The target is an excisionase from Bacilli, possibly a single domain of it: MKVILARTIELPQAWMAKDEAIVYFGYRLHKPLFQKLLKEFKEHKDYKDGYRLVTSNLPIINIQLFDKFLIWREKNKYKINK

The starting antibody Fv, with heavy (HC) and light (LC) chains each numbered sequentially: VH: EVQLVESGGGLVKPGGSLKLSCAASGFTFSEHYMSWVRQTPEKRLEWVAMIEMGGGSKYYPDSVKGRFTISRDNAKNTLYLQMSSLRSEDTAMYYCARRRGRLLPYYWGQGTLVTVSS VL: DIQMTQSPASQSASLGESVTITCLASQTIKDRLAWYQQKPGKSPQLLIYAASLLADGVPSRFSGSGSGTKFSFKISSLQAEDFVSYYCQQMLEPPLTFGGGTKLEIK

Backbone model:
């Protein structure tokens, strides 16, 4: 509800349009990596609610959930490769 | 566990040069922006350099631009800061920081002290 | 360059009280503001990002608010370990400037 209302002018602080998020998290020069991370994020049972398609072609990303996903991924990726 | 260990600090005369290193472990170094932040004796914090994960973009404030160069060796998991034309106002504790994306530093090292004096 | 004016430079308070620290940006930074805690002899630690989002593991007595140019950081129910230094940093664009810091002292 709040996210839908914010889409008219600005998104809530916790949410960011996908195109802004790629810059915010620093993947502008690494788009294939961002797409891989986003696919993993969208399919993650604990974090998938951090991706929304609010209107046609307006994907938004929850900043805090994506950040937690990245922390989770780093821990699991590194430990698995020991 | 994430570790960032700075080294290479010391006493140097004005006009001199010094190269700092930051050895990184416990995370995928090549997937993170890295930065240097310094803290003066007056306890002021100043961001002094940032480098994107591939090394393609580097960022500096005007106070060090042209004198400091940030670089990284992703094969050695090491971040560097080459400092030249050092001035007394460059005296500070220099911290290496791992960033998540360009904007979220989550882990800081313990710092290496640089003292610039005659 | 975006300048950050942090106030007060020092603040006294008692255990259990609440305090508020302010950062003013010289131009809008949207919500791109971080707050750090620094204990003596240690490096800074992230408490809050995006003006109001708590970093992982940070107690809920810490909070942040604001957008645009004026930002507030509040500590409710002060604990003994909270009497240390705090800094804000703008995160919109390089140079990523810090506020001047606030030292919180027990009364």
């Amino acid at each position: 509800m709040k996210v839908i209302l914010a889409r008219t002018i600005e998104l809530p602080q916790a949410w960011m349009a996908k195109d802004e998020a790629i810059v915010y998290f620093g993947y502008r020069l690494h788009k294939p990596l961002f797409q891989k991370l986003l696919k993993e994020f969208k399919e993650h049972k604990d974090y998938k609610d951090g991706y929304r398609l609010v209107t046609s072609n307006l994907p938004i990303i929850n900043i805090q959930l994506f950040d937690k996903f990245l922390i989770w991924r780093e821990k699991n990726k590194y430990k698995i490769n020991k | 566990e994430v570790q960032l260990v700075e080294s290479g600090g010391g006493l140097v005369k004005p006009g001199g040069s010094l190269k700092l290193s930051c050895a990184a472990s416990g995370f995928t170094f090549s997937e993170h922006y890295m930065s240097w932040v310094r803290q003066t004796p007056e306890k002021r914090l100043e961001w002094v350099a940032m480098i994107e994960m591939g090394g393609g973009s580097k960022y500096y404030p005007d106070s060090v631009k042209g004198r400091f160069t940030i670089s990284r060796d992703n094969a050695k998991n090491t971040l560097y800061l080459q400092m030249s034309s050092l001035r007394s106002e460059d005296t500070a504790m220099y911290y290496c920081a791992r960033r998540r994306g360009r904007l979220l530093p989550y882990y800081w090292g313990q710092g290496t002290l640089v003292t610039v004096s005659s | 360059d975006i300048q950050m004016t942090q106030s007060p430079a020092s603040q006294s308070a008692s255990l259990g009280e609440s305090v508020t620290i302010t950062c003013l940006a010289s131009q809008t930074i949207k919500d791109r503001l971080a707050w750090y805690q620094q204990k003596p002899g240690k490096s800074p630690q992230l408490l809050i990002y995006a003006a109001s989002l708590l970093a992982d593991g940070v107690p809920s007595r810490f909070s942040g608010s604001g957008s645009g140019t004026k930002f507030s950081f509040k500590i409710s129910s002060l604990q003994a370990e909270d009497f240390v230094s705090y800094y804000c940093q703008q995160m919109l664009e390089p140079p990523l400037t810090f506020g001047g810091g606030t030292k919180l002292e027990i009364k």

Every structure and binding outcome here is a computational prediction, not a measurement.

## HC F27M + G101Y

We begin in the heavy-chain loops. HC F27 in CDR-H1 rests against target E74, and HC G101 in CDR-H3 grazes target Y24, F25 and G26. The candidate is predicted to be neutral, so the parent sequence stays. It cannot be placed reliably on the target, which leaves the new contacts unknown.

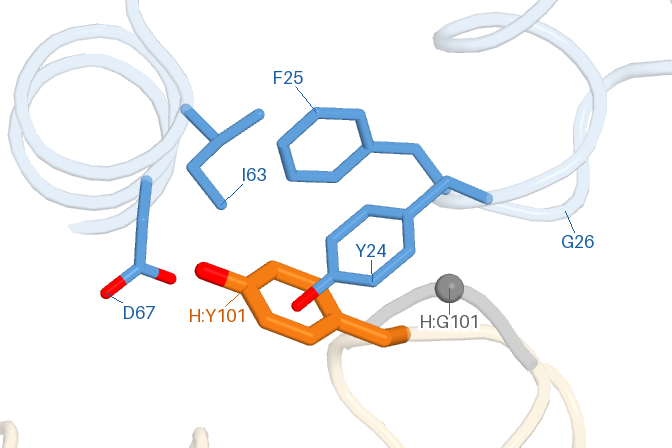
HC G101Y near target Y24, F25, G26, I63 and D67, with the old side chain gray, the new one orange and the target blue. In every panel, a dashed line is a polar contact in that particular model; the text counts only contacts that most of the models share.

## HC R102Y + LC R32K

HC R102 skims target V23 through G26, while LC R32 in CDR-L1 forms a salt bridge with target E20 and leans on Y24. Predicted affinity holds level, and neither replacement is kept. Both new residues reproduce the old contacts, with lysine supplying the positive charge that E20 pairs with.

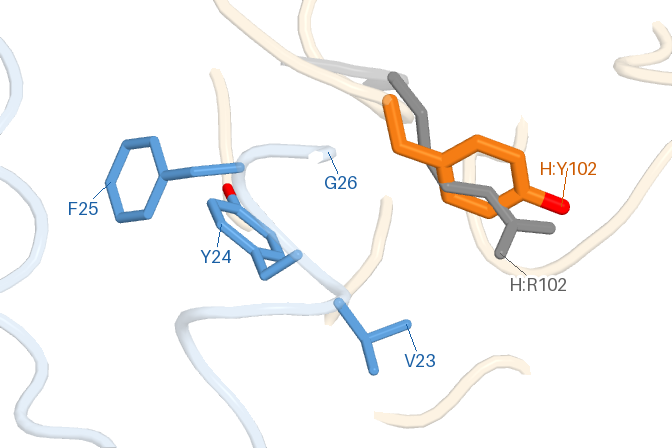
HC R102Y beside target V23, Y24, F25 and G26.

## HC F27L + L104V

HC F27 touches target E74, and HC L104 in CDR-H3 touches target Y24. This pair scores alongside the parent sequence, which stands. The smaller residues largely lose those contacts, but HC R102 settles against target G26, perhaps compensating.

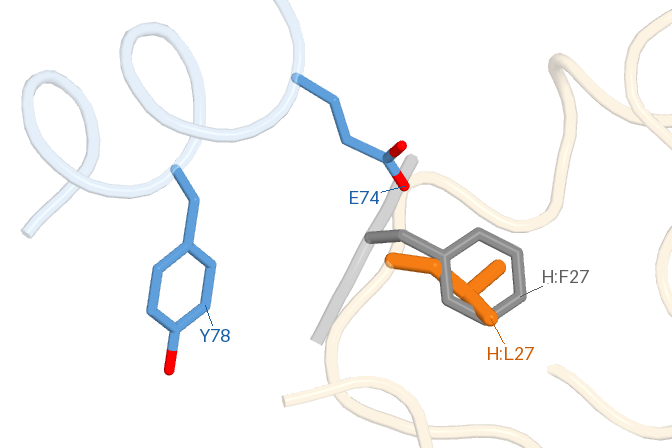
HC F27L with target E74 and Y78.

## HC T28R + M53I

HC T28 has a backbone hydrogen bond to target E74, and HC M53 in CDR-H2 lies against target loop residues Y27 and H30. The prediction is again neutral, and we keep neither. Isoleucine preserves methionine's contacts. Arginine sits near the like-charged target R73, a cost possibly offset by gains such as a salt bridge from HC R100 to target E74.

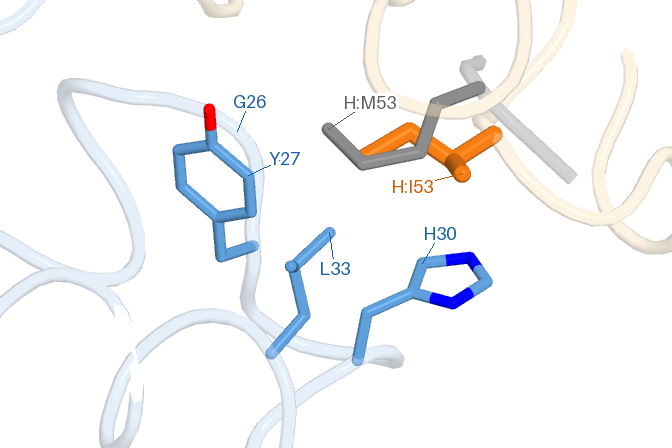
HC M53I among target G26, Y27, H30 and L33.

## HC F27H + R102Y

We return to HC F27, against target E74, and HC R102, skimming target V23 through G26. Predicted affinity rises, and this candidate becomes the parent sequence. The histidine meets the ring of target Y78, and the tyrosine's backbone hydrogen-bonds to that of target F25. LC D56 also gains a salt bridge to target K68 and contact with I71. R102Y was part of a neutral pair earlier, so histidine may matter, but neither replacement is tested alone.

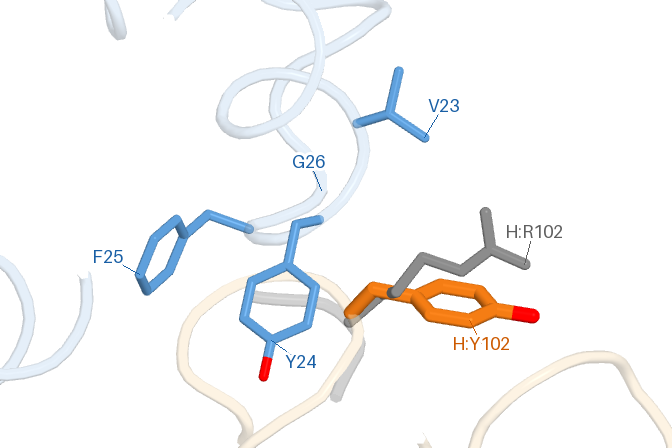
HC R102Y alongside target V23, Y24, F25 and G26.

## HC S57F + R98Y

HC S57 in CDR-H2 brushes target L29, and HC R98 in CDR-H3 forms a salt bridge with target E74. The pair is predicted to be deleterious and is dropped. No trustworthy pose emerges. Losing the charge opposite E74 is a plausible cause, though the bulky phenylalanine could contribute.

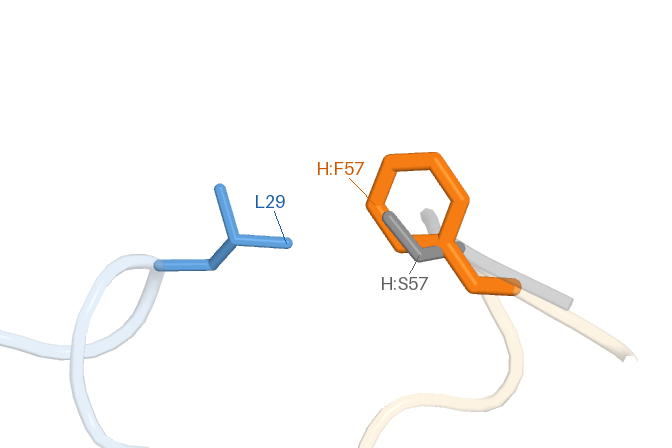
HC S57F near target L29.

## HC L103F + LC D31H

HC L103 contacts target Y24, and LC D31 contacts target Q13. Predicted affinity is essentially unchanged, so the parent sequence remains. Both rings keep the same partners, suggesting some tolerance here. Elsewhere, HC L104 gains target F25 while HC Y106 loses its hydrogen bond to target D67.

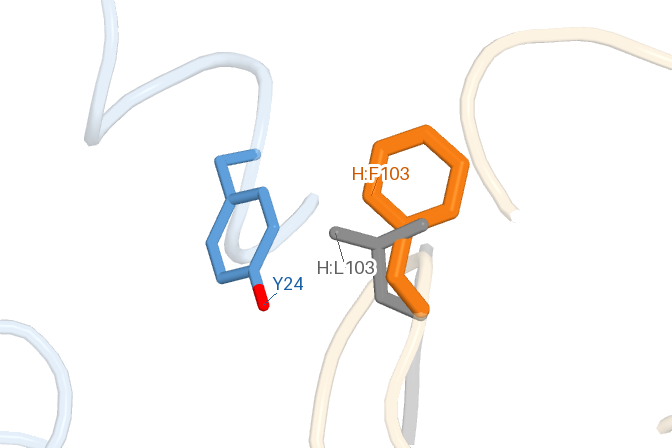
HC L103F with target Y24.

## HC M53A + LC R32F

HC M53 covers target Y27 and H30, while LC R32 engages target E20 and Y24. This candidate scores far below the parent sequence and is discarded. Its pose is uncertain, but alanine has little reach and phenylalanine cannot form a salt bridge, so separate footholds may be lost together.

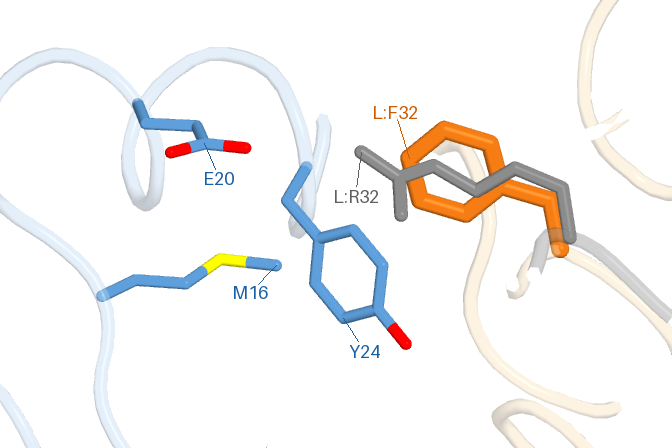
LC R32F, laid onto the earlier design's pose, with target M16, E20 and Y24.

## HC M53A + L103I

Here HC M53, against target Y27 and H30, changes along with HC L103, against target Y24. Predicted affinity falls, and neither replacement is retained. Again there is no dependable pose. Alanine at HC 53 is common to both setbacks, whereas isoleucine there was tolerated, suggesting a need for hydrophobic bulk.

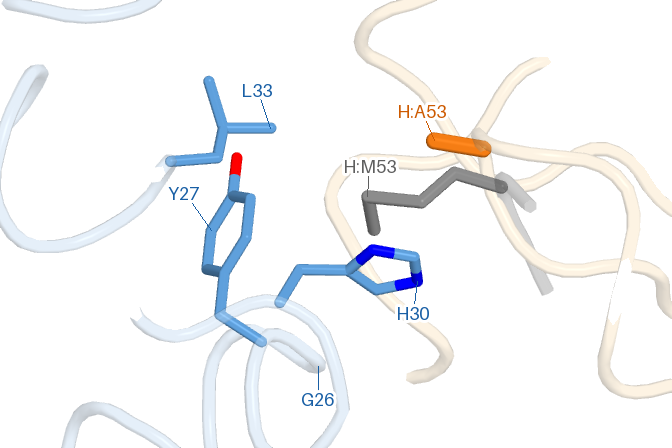
HC M53A among target G26, Y27, H30 and L33.

## HC G54S + L103A

HC G54 lightly touches target H30, and HC L103 sits against target Y24. Together the replacements are predicted to be beneficial, and both carry forward. Serine still only grazes H30, and alanine still reaches Y24. HC R100 and L104 now contact target F25, and HC T28 rests against E74, although HC E31 loses its salt bridge to target R73. A smaller residue may let CDR-H3 settle closer, but we cannot separate the two effects.

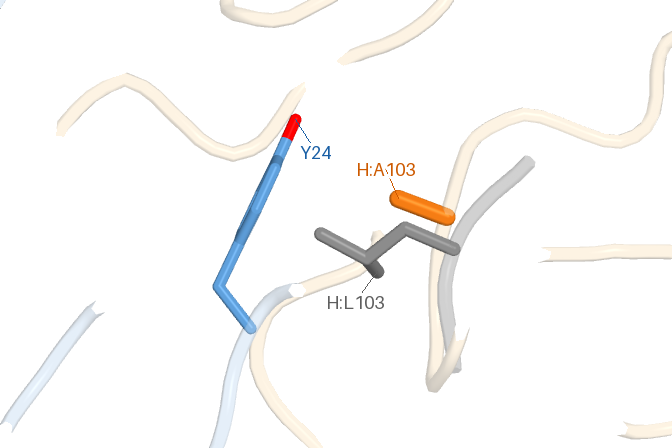
HC L103A with target Y24.

## HC G101Y + LC L53F

HC G101 now shares a backbone hydrogen bond with target F25, and LC L53 in CDR-L2 nestles against target A14, I63 and Q64. Predicted affinity drops sharply, so the parent sequence stands. The pose is unreliable, and either ring might crowd a close fit. G101Y also appeared in a neutral candidate, before that hydrogen bond formed, so the blame is uncertain.

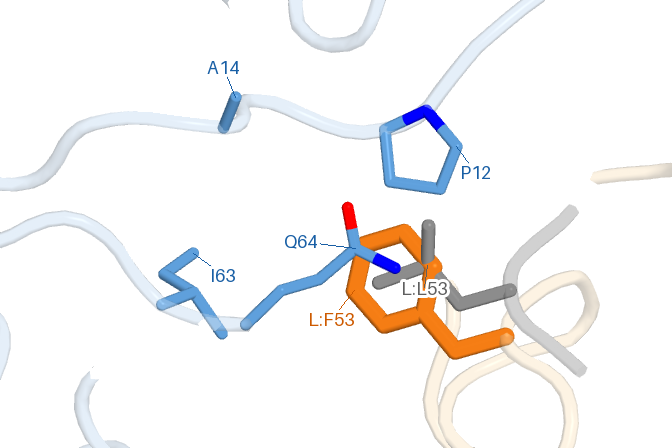
LC L53F near target P12, A14, I63 and Q64.

## LC S52N + L53G

LC S52 hydrogen-bonds to target Q13, next to LC L53 on target A14, I63 and Q64. The candidate scores below the parent sequence and is set aside. Asparagine touches Q13 without the hydrogen bond, glycine makes no lasting contact, and LC D56 loses its salt bridge to target K68. With the phenylalanine result, this suggests leucine is about the size this patch accommodates.

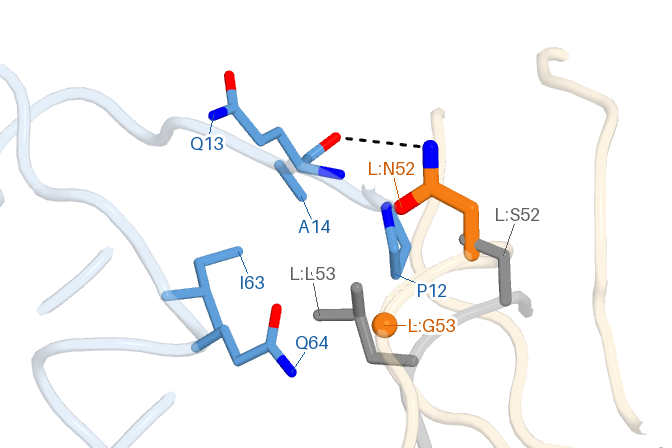
LC L53G + S52N with target P12, Q13, A14, I63 and Q64.

## HC Y106N + LC R32K

HC Y106 in CDR-H3 hydrogen-bonds to target D67 and lies against D67 and I71. LC R32 holds target E20 and Y24. The prediction is deleterious, and both replacements are dropped. Asparagine makes no stable contact, while lysine keeps E20 but loses Y24. Since R32K was tolerated earlier, losing tyrosine's ring and hydroxyl is the likelier cause.

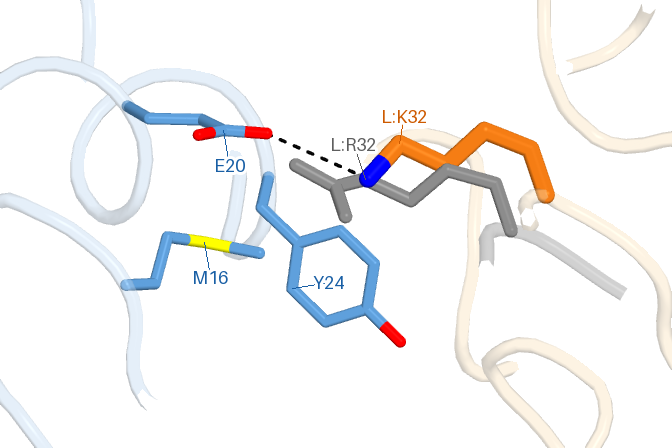
LC R32K with target M16, E20 and Y24.

## HC E31Y + Y33H

In CDR-H1, HC E31 forms a salt bridge with target K77, and HC Y33 rests on target G26. Predicted affinity falls steeply, leaving the parent sequence in place. The new tyrosine touches target L33, and histidine keeps G26, adding a hydrogen bond to its backbone. However, the salt bridge is gone and HC T28 loses its hold on target E74, which may outweigh those gains.

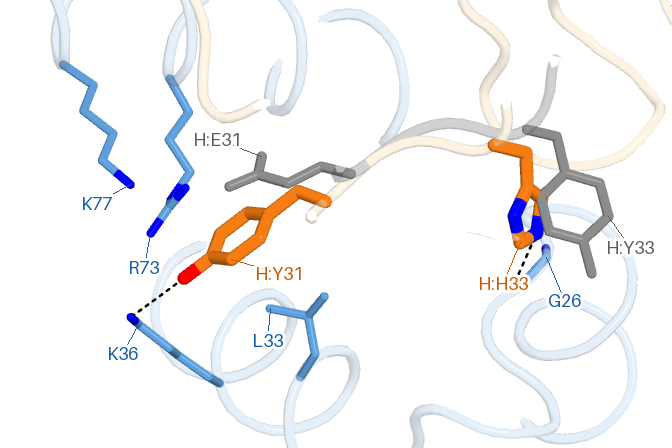
HC E31Y + Y33H with target G26, L33, K36, R73 and K77.

## HC G56S + LC E93Q

Neither HC G56 in CDR-H2 nor LC E93 in CDR-L3 touches the target consistently. The candidate scores above the parent sequence and is adopted. Serine just brushes target L29, glutamine makes no lasting contact, and HC T28 gains target Y78. These small changes do not clearly explain the improvement.

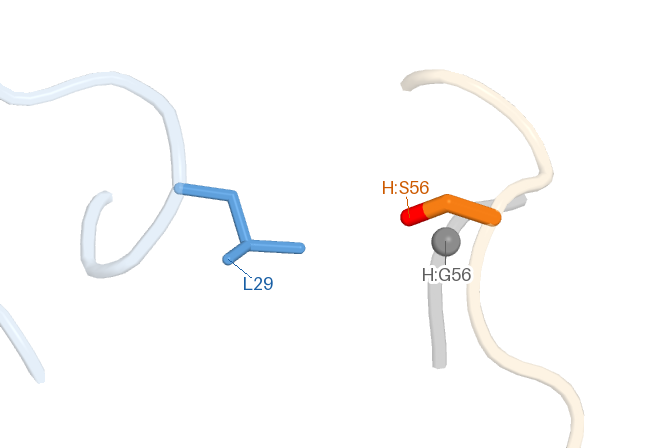
HC G56S near target L29.

## What the predictions favor

The best design carries HC F27H + G54S + G56S + R102Y + L103A and LC E93Q. Its predicted affinity is far above the start's, with moderate confidence in the interface.

Its sequence is: VH: EVQLVESGGGLVKPGGSLKLSCAASGHTFSEHYMSWVRQTPEKRLEWVAMIEMSGSSKYYPDSVKGRFTISRDNAKNTLYLQMSSLRSEDTAMYYCARRRGYALPYYWGQGTLVTVSS VL: DIQMTQSPASQSASLGESVTITCLASQTIKDRLAWYQQKPGKSPQLLIYAASLLADGVPSRFSGSGSGTKFSFKISSLQAEDFVSYYCQQMLQPPLTFGGGTKLEIK

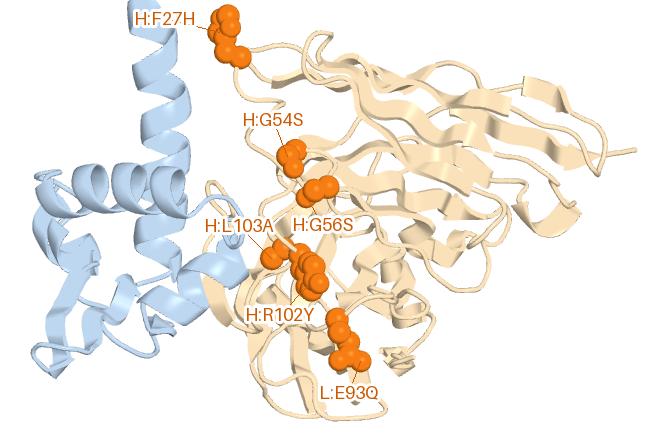
The final complex, with the target pale blue, the binder pale orange and side chains that differ from the start as orange spheres.

Although replacements were only tried in pairs, the predictions favor complementary charges on the target's helices: HC R98 opposite E74, HC R100 opposite D67, LC R32 opposite E20 and LC D56 opposite K68. They favor a tyrosine at HC 106 against target D67 and I71, and medium-sized hydrophobic residues at HC 53, for target Y27 and H30, and at LC 53, for target A14, I63 and Q64.

Along target Y24 and F25, the favored CDR-H3 has glycine at 101, alanine at 103 and leucine at 104. In CDR-H1, HC H27, T28 and E31 gather around target Y78, with T28 also holding E74 and Y33 resting on G26.

The predictions argue against swapping charged residues at HC 31, HC 98 or LC 32 for aromatics, against stripping the side chain from HC 53, HC 106 or LC 53, and against adding rings at HC 101 and LC 53 together.